Minibinder design against a sigma-70 family RNA polymerase sigma factor

The target is a sigma-70 family RNA polymerase sigma factor, possibly one domain of it. Proteins of this family direct bacterial RNA polymerase to promoters. The binder is a 91-residue helical minibinder. Everything said here about structure and binding comes from computer prediction, not from laboratory measurement.

Target sequence: MQKREAEKQFEKHIRENELLIHKVCRIYAYTTADREDLFQEIVIQLWNAYPNFKGEAKFSTWLYRVALNTAITGLRKKKKFIESWEPSQLPERISDENAGREEELGQLHKAIEQLNQVEKAIVMLYMEDKSYEEMEEILGMSQGNLRVKMNRIRERLRQLTKNN

Starting design: DKLGKQSAKSVKKNIKKLEKRIKKAEKNGGKDGKDAKNIEKFIKIAKELIKEAKELLKKYEKGDKKVASKIIELLFQQDYLLFILADDPNN

This is the structural model for those sequences.
Amino acid sequence: MQKREAEKQFEKHIRENELLIHKVCRIYAYTTADREDLFQEIVIQLWNAYPNFKGEAKFSTWLYRVALNTAITGLRKKKKFIESWEPSQLPERISDENAGREEELGQLHKAIEQLNQVEKAIVMLYMEDKSYEEMEEILGMSQGNLRVKMNRIRERLRQLTKNN
Amino acid sequence: DKLGKQSAKSVKKNIKKLEKRIKKAEKNGGKDGKDAKNIEKFIKIAKELIKEAKELLKKYEKGDKKVASKIIELLFQQDYLLFILADDPNN
Repeated sequence: MQKREAEKQFEKHIRENELLIHKVCRIYAYTTADREDLFQEIVIQLWNAYPNFKGEAKFSTWLYRVALNTAITGLRKKKKFIESWEPSQLPERISDENAGREEELGQLHKAIEQLNQVEKAIVMLYMEDKSYEEMEEILGMSQGNLRVKMNRIRERLRQLTKNN
Repeated sequence: DKLGKQSAKSVKKNIKKLEKRIKKAEKNGGKDGKDAKNIEKFIKIAKELIKEAKELLKKYEKGDKKVASKIIELLFQQDYLLFILADDPNN
């Protein structure tokens, strides 16, 4: 009854924000299997926290708080477990006229994976067009600190993608 | 179908942002000589990605659902380029 109505509303919210969840999973998980597992875990945590969502913030802002928390706390446990089951699969990659570009972007993606948990959150929120004020609200960091870290992260990523 | 629509909308927005970012990066001409070659590399990649994005969006808007996964992957690539090509901490 009330539970059915909440489930329908929650499902609508998830559908409307599915891309945001995938962006979190892309940054915090490496393999397709890990990303799928993280996605499901985020949805579970969002559902569990949904009764506490009062509509005082945008759903997307609340979603980021829950999703980032889930990714940071859950990733270490899943990574160790999944590594023992991961098969060696061959890529289905065939002729690709953009192979050089995709390799360069793949290196950039791998460089982002080397960032620590907070740095990944900063990059993701920047890519989502969050202002420094919004980032401060979500992460609890001063805007000055965010600007310094952002510059250092960008410099480090440029270093990690050099010579390719 | 919802994910594809969200991604296509974001890709359109990011084309405009990337064009702006490229113009700024070209205007600055690589202030630090150490990074100039790396920035030029990513400018070239960003221009190629904009061309591909416009082609994929055209197909998607005509109903070709098969390109949806490519649009989603392209969106992630746009995001990374937007981050790496920023010259100003305020942007």

The site is a largely helical surface. Its greasy center includes the target's L105, L108, I112, V123, Y126, M127, M150, I153 and L157, with L19 to one side. Charges ring it: R26, K23, R101, R154, R158 and K162 are positive, while E18, E104, E128 and D129 are negative.

The starting binder laid three helices on this surface. On helix 1, L3 met the target's L19 and K13 and K17 paired with D129. On helix 2, N38 bonded near the target's C-terminal end, I45 covered L105, and K41 and E52 paired with E104 and R101. On helix 3, F83 and I84 filled the greasy center, while E73 and D79 paired with R26 and K23. Each trial below changed the best design so far, and its mutations were kept only if the prediction improved.

1. The first trial combined L3V and F76R. Binder L3, on helix 1, nestled against the target's E18, L19 and H22; F76, on helix 3, lay against K23 and R26. Together the mutations were predicted to diminish binding, so neither was kept. V3 no longer reached L19, and R76 bonded to H109 but sat near the like-charged R26. That repulsion is a plausible cost, though the pair cannot be separated.

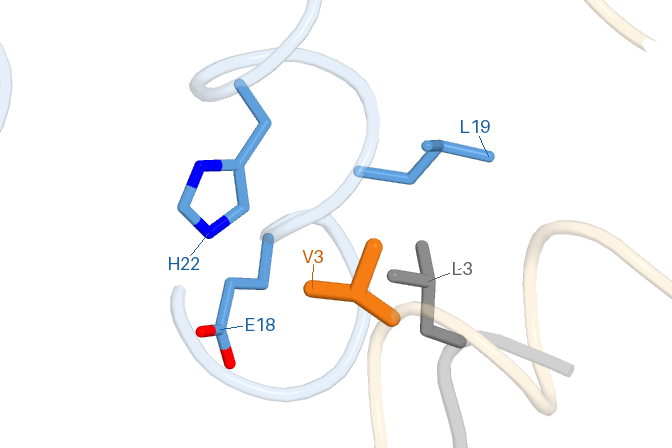
Close-up of L3V, with the old side chain gray, the new one orange, and the target's E18, L19 and H22 blue. Only one of the repeated predictions is pictured each time, with dashes for its possible hydrogen bonds; the text follows the consensus of the predictions, so the two can differ.

2. Next came F42L and D79E. On helix 2, F42 rested against the target's T161; on helix 3, D79 paired with K23, touched M127 and lay near the like-charged E128. Predicted affinity was lower, and the best design so far stood. E79 reproduced all of D79's contacts, whereas L42 only grazed T161. The smaller, non-aromatic side chain may have filled that spot less well, but the trial does not isolate it.

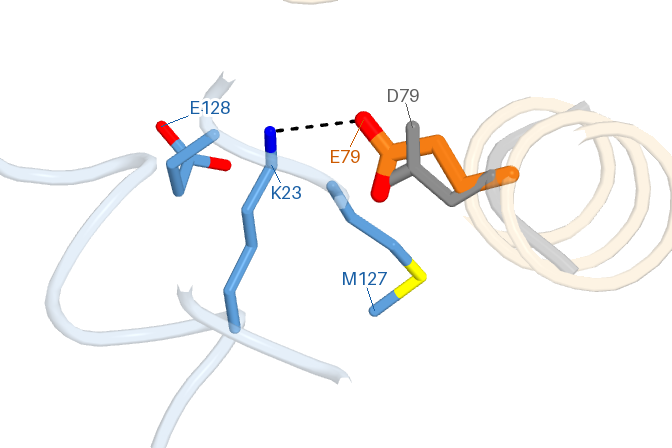
Close-up of D79E beside the target's K23, M127 and E128.

3. This trial paired F76Y with Y80I, both on helix 3. F76 covered the target's K23 and R26; Y80 bonded to R26 and H109 and lay over L108, I112 and M127. The predicted effect was neutral, and neither mutation was adopted. Y76 leaned on R26 and H109, while I80 kept its contacts with L108, I112 and M127 without the hydrogen bonds. Retained greasy contact probably offset the lost polar ones.

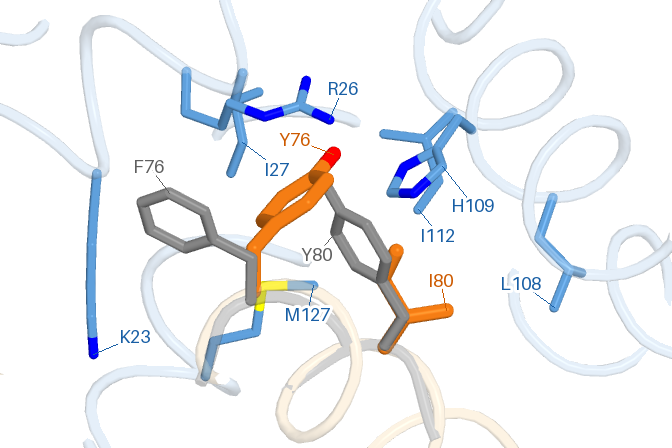
Close-up of Y80I and F76Y with the target's K23, R26, I27, L108, H109, I112 and M127.

4. N38D was tried alone. N38, on helix 2, used its side chain to bond to the backbone of the target's R158 and to T161, and it also rested on K162. The mutation was predicted to diminish binding and was dropped. D38 still touched K162, but both hydrogen bonds were gone, as was Y80's bond to R26. An acid apparently could not replace the neutral amide here, even with positive target residues nearby.

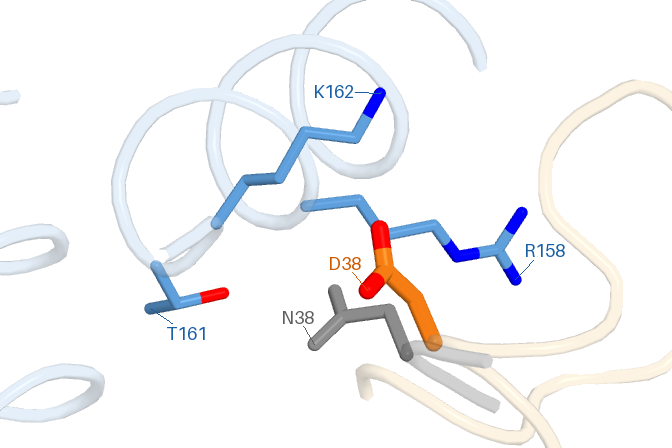
Close-up of N38D with the target's R158, T161 and K162.

5. D79K was joined by N90D. D79 held the salt bridge to the target's K23 described above, and N90, in the C-terminal loop, only brushed Y132 and R147. The predicted effect was strongly negative, and the best design so far was unchanged. D90 gained a salt bridge with R147, and K79 found one with E128, but K79 now also faced the like-charged K23. Reversing the charge at 79 is the likelier culprit, though this pair does not prove it.

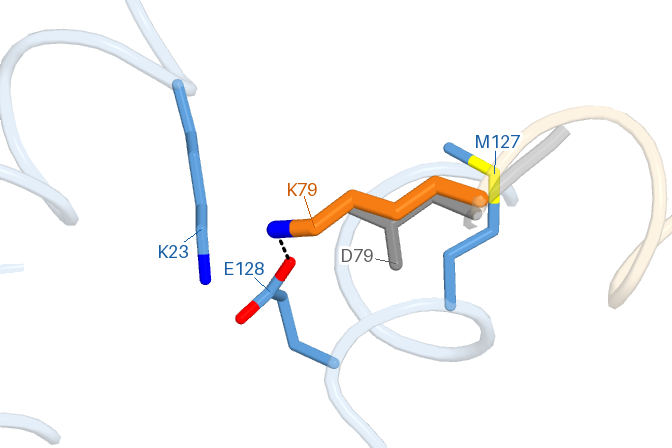
Close-up of D79K with the target's K23, M127 and E128.

6. L85Y changed a helix 3 residue that had only marginal contact with the target's R158. Predicted affinity was lower, and leucine stayed. Y85 made no better contact itself, while N38 lost its bonds to R158 and T161 and R21 lost its bond to Y126. New contacts from L49 to L105 and from Q77 to R101 did not compensate. The bulkier, more polar side chain may have disturbed its surroundings.

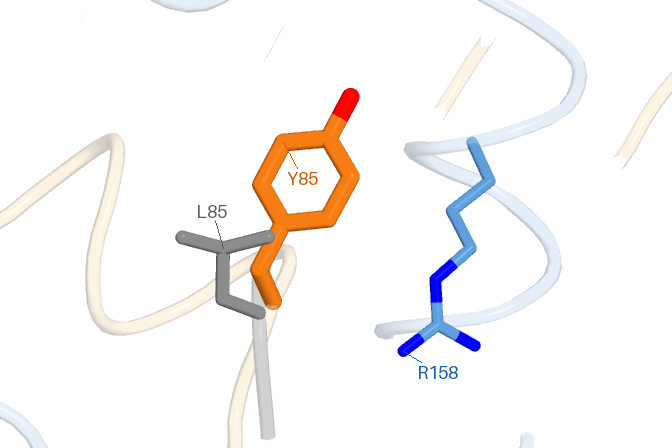
Close-up of L85Y near the target's R158.

7. Here F42H and E73L were combined. F42 lay against the target's T161, and E73, at the start of helix 3, formed a salt bridge with R26. The pair was predicted to diminish binding and was not carried forward. H42 scarcely met T161; L73 moved onto the target's P91 and left R26 unpaired. Losing that charge pairing is one likely cause, but the change at 42 could also have contributed.

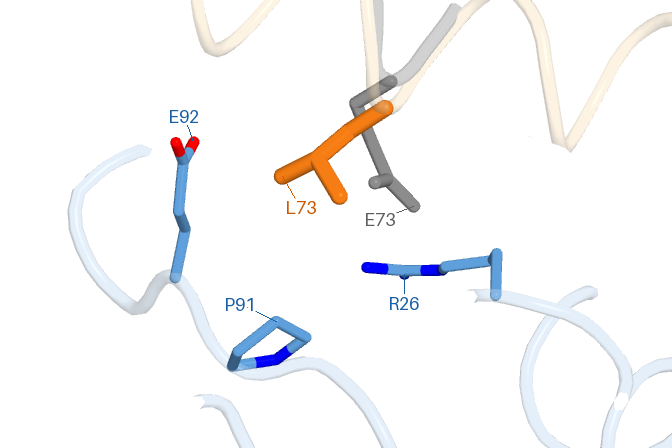
Close-up of E73L with the target's R26, P91 and E92.

8. S10V placed a greasy side chain on helix 1, where S10 had just grazed the target's L19. Predicted affinity was essentially unchanged, so serine remained. V10 did settle against L19, but Q6 lost its contact with L19, K13 its salt bridge with D129, and L75 its contact with K23. The added greasy contact was probably balanced by these losses.

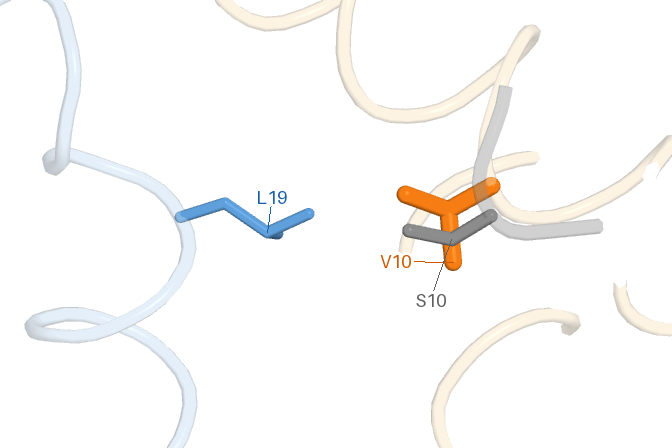
Close-up of S10V beside the target's L19.

9. K13R and Q77G were tested together. K13, on helix 1, paired with the target's D129; Q77, on helix 3, lay against L105. The prediction barely moved, and neither mutation was kept. R13 made no lasting contact, and G77 little more than grazed L105, but the binder's L49 now reached L105. That substitute greasy contact may explain why trimming Q77 was tolerated.

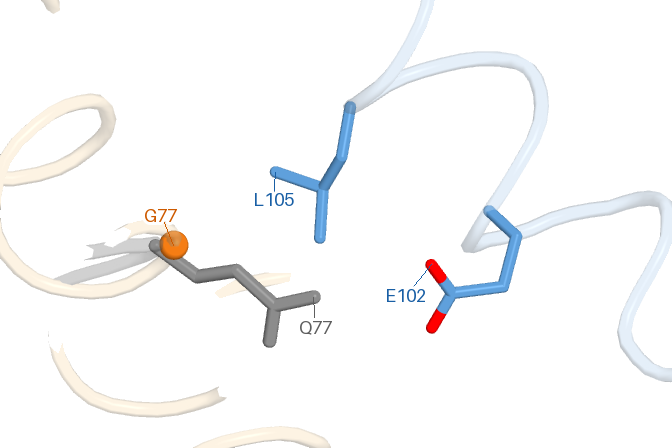
Close-up of Q77G with the target's E102 and L105.

10. D79V came with I84M. D79 paired with the target's K23, while I84 sat among L108, L157 and R158, its backbone bonded to R158. The combination was predicted to diminish binding sharply, and both residues were restored. V79 touched only M127. M84 kept its side-chain contacts but lost the backbone bond, and N38, I39 and F42 each lost a contact nearby. Removing the negative charge opposite K23 probably hurt, though the share due to I84M is unknown.

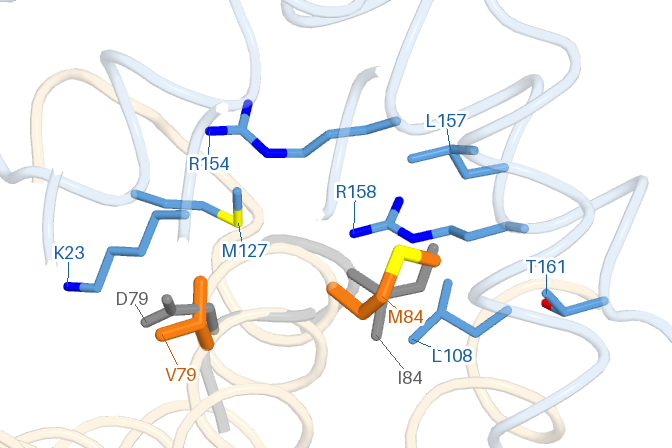
Close-up of I84M and D79V with the target's K23, L108, M127, R154, L157, R158 and T161.

11. E73A tested position 73 by itself, removing the side chain that paired with the target's R26. The predicted effect was negative, and glutamate was retained. A73 had no lasting contact with the target, and Y80 also lost its bond to R26; a new bond from Q77 to R101 did not make up the difference. With no other mutation present, the result suggests that a negative charge facing R26 matters.

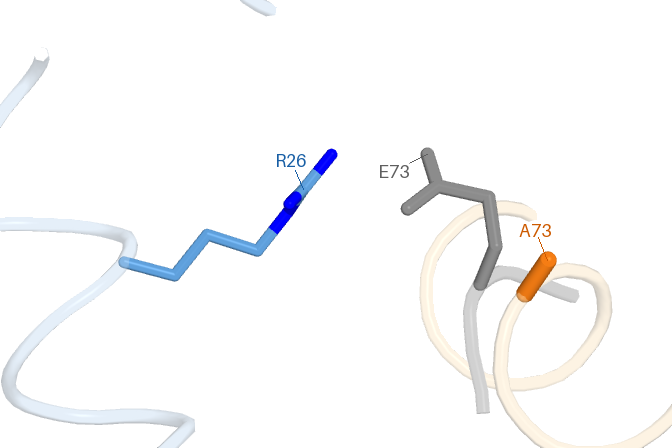
Close-up of E73A with the target's R26.

12. E48D and Y80T followed. E48, on helix 2, came only marginally near the target's R101; Y80 had its hydrogen bonds to R26 and H109 and its broad contact with L108, I112 and M127. Predicted affinity held steady, and neither mutation was adopted. D48 behaved like E48, while T80 kept only L108 and H109. The large aromatic ring at 80 therefore seems less important than its many contacts suggest.

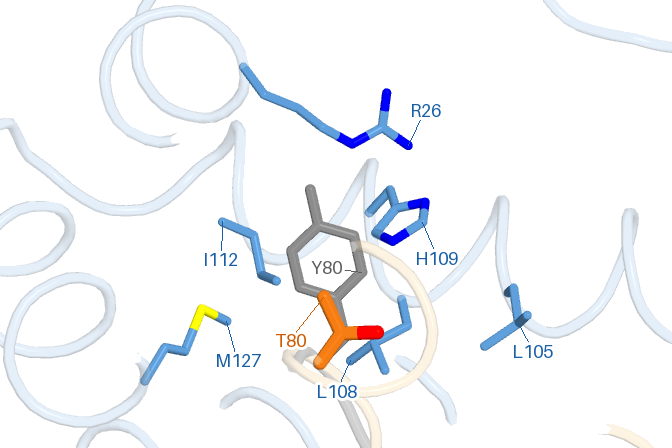
Close-up of Y80T with the target's R26, L105, L108, H109, I112 and M127.

13. E52D shortened a helix 2 side chain that formed a salt bridge with the target's R101. The prediction showed no meaningful change, and glutamate stayed. D52 made the same salt bridge. Keeping the negative charge is the simplest explanation for the tolerance.

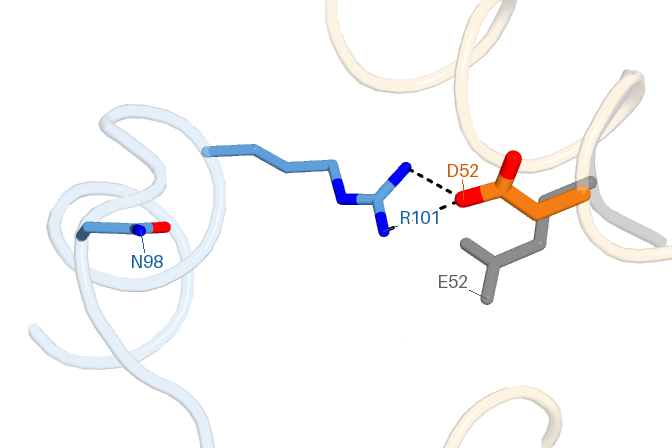
Close-up of E52D with the target's N98 and R101.

14. Q77D was combined with P89D. Q77 lay against the target's L105, and P89, in the C-terminal loop, lightly touched Y132 and R147. Together they were predicted to boost binding, and both were carried forward. D77 kept L105 and added a salt bridge with R93 and a hydrogen bond to H109; D89 touched nothing steadily. F42 also reached L108, although Y80 lost its bonds to R26 and H109. The new charge pairing at 77 is a likely contributor, but P89D was not tested separately.

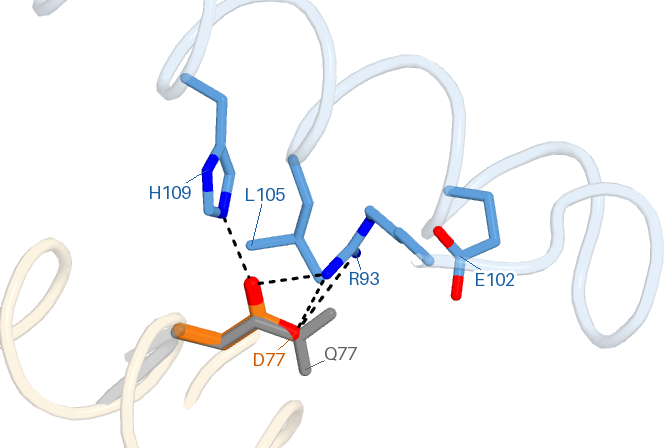
Close-up of Q77D with the target's R93, E102, L105 and H109.

15. With D77 and D89 now in place, S7F enlarged a helix 1 residue that had only skimmed the target's L19. Predicted affinity was lower, so serine was restored. F7 made only glancing contact with E18, L19 and H22, and the whole binder shifted. L3 exchanged L19 and H22 for R15, and Q6 lost its bond to the backbone of R15. The ring was probably too large for this position.

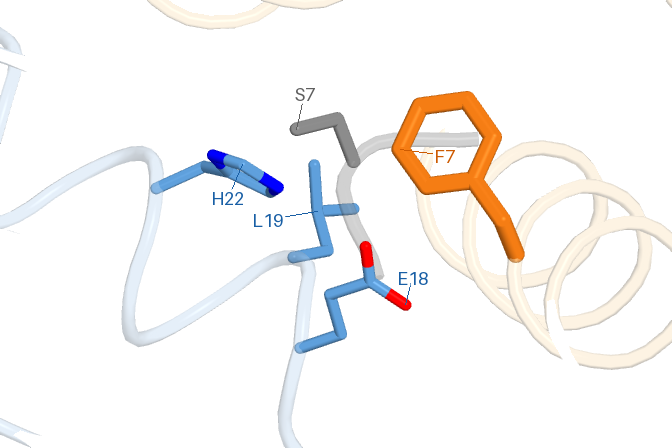
Close-up of S7F with the target's E18, L19 and H22, the old binder laid onto the new pose.

16. K2L changed a residue near the binder's N-terminus that lightly touched the target's R15 and E16. The predicted effect was negligible, and lysine was kept. L2 rested on R15 and L3 gained E18, but Q6 lost its bonds to the backbone of R15 and L19. Gains in greasy contact and losses in polar contact may have canceled.

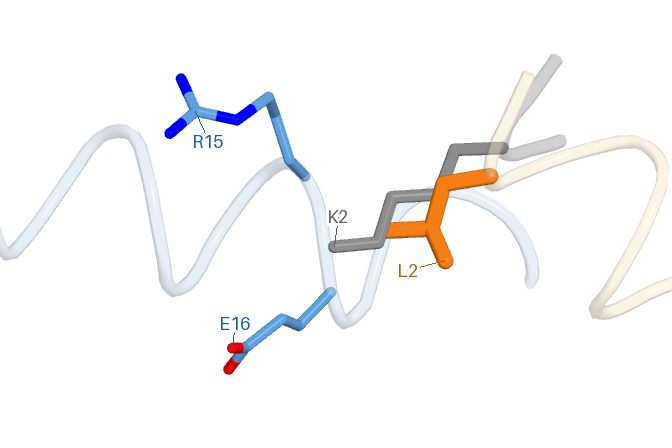
Close-up of K2L with the target's R15 and E16.

17. Y80A cut back the helix 3 tyrosine, which in this background still covered the target's L108, H109, I112 and M127 but no longer had its hydrogen bonds. The mutation was predicted to boost binding and joined Q77D/P89D in the best design so far. A80 touched only L108. The contacts do not explain the gain; at most, the tyrosine's polar group, already without a partner, was less of a loss.

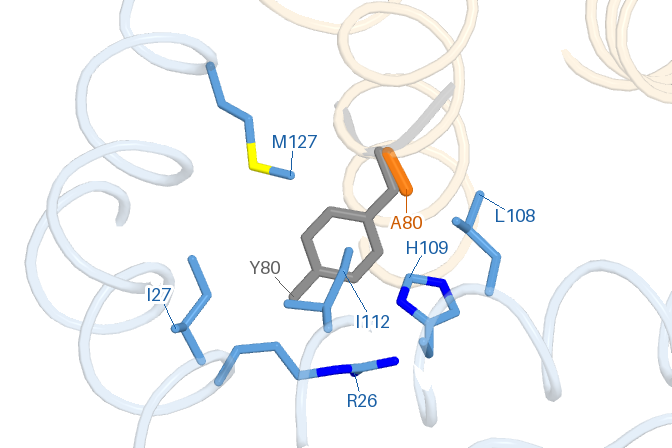
Close-up of Y80A with the target's R26, I27, L108, H109, I112 and M127.

18. L85Y was tried again, now alongside D77, A80 and D89. L85 still only skirted the target's R158. Once more binding was predicted to diminish, and leucine was kept. Y85 had no steady contact, and N38 again lost its bonds to R158 and T161, while D35 lost its salt bridge with K162. The same outcome in two backgrounds suggests that a larger, more polar residue fits poorly here.

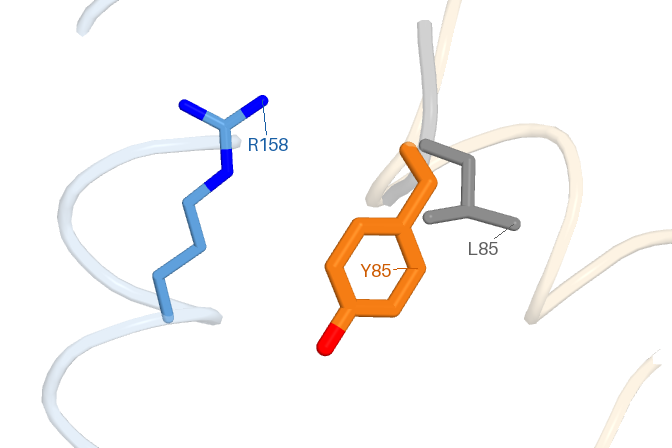
Close-up of L85Y near the target's R158.

The overall best was the design from trial 17, carrying Q77D/Y80A/P89D. Its predicted affinity was far higher than that of the starting design.

Final design: DKLGKQSAKSVKKNIKKLEKRIKKAEKNGGKDGKDAKNIEKFIKIAKELIKEAKELLKKYEKGDKKVASKIIELLFDQDALLFILADDDNN

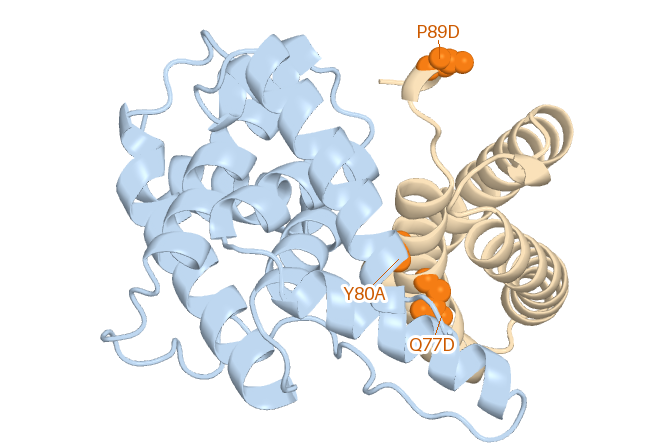
The whole final complex, with the target pale blue, the binder pale orange, and side chains that differ from the start shown as orange spheres.

What this target wants from a binder, as far as the predictions go, is a greasy core framed by well-placed charges. In the final model, binder residues F83 and I84 fill the center around the target's L108, M150, I153 and L157, with I45 and L81 on L105. F83, I45 and L81 were never varied, so their importance is inferred from contacts alone.

The predictions favor a negative side chain at 73, facing the target's R26: both replacements lowered predicted affinity, and E73A did so alone. They also favor aspartate at 79, facing K23. Lysine and valine there came with the largest predicted losses, and even glutamate with a plain one, though always beside a second mutation. At 52, either acid served R101. Aspartate at 77 looks favorable, with the credit shared with P89D; in the final model it still bonds to H109, but its salt bridge with R93 is no longer seen.

At 38, the predictions favor asparagine's neutral amide over an acid. At 80, a small residue is preferred in the final background, while isoleucine and threonine were neutral in earlier pairs. K13's pairing with D129 appears dispensable, since its loss in two trials carried no predicted penalty.

The predictions advise against tyrosine at 85 and phenylalanine at 7, where added bulk brought no useful contact. They also caution against positive charge beside K23 and R26, as in the F76R and D79K pairs, and against replacing F42, although neither of its mutations was tested alone.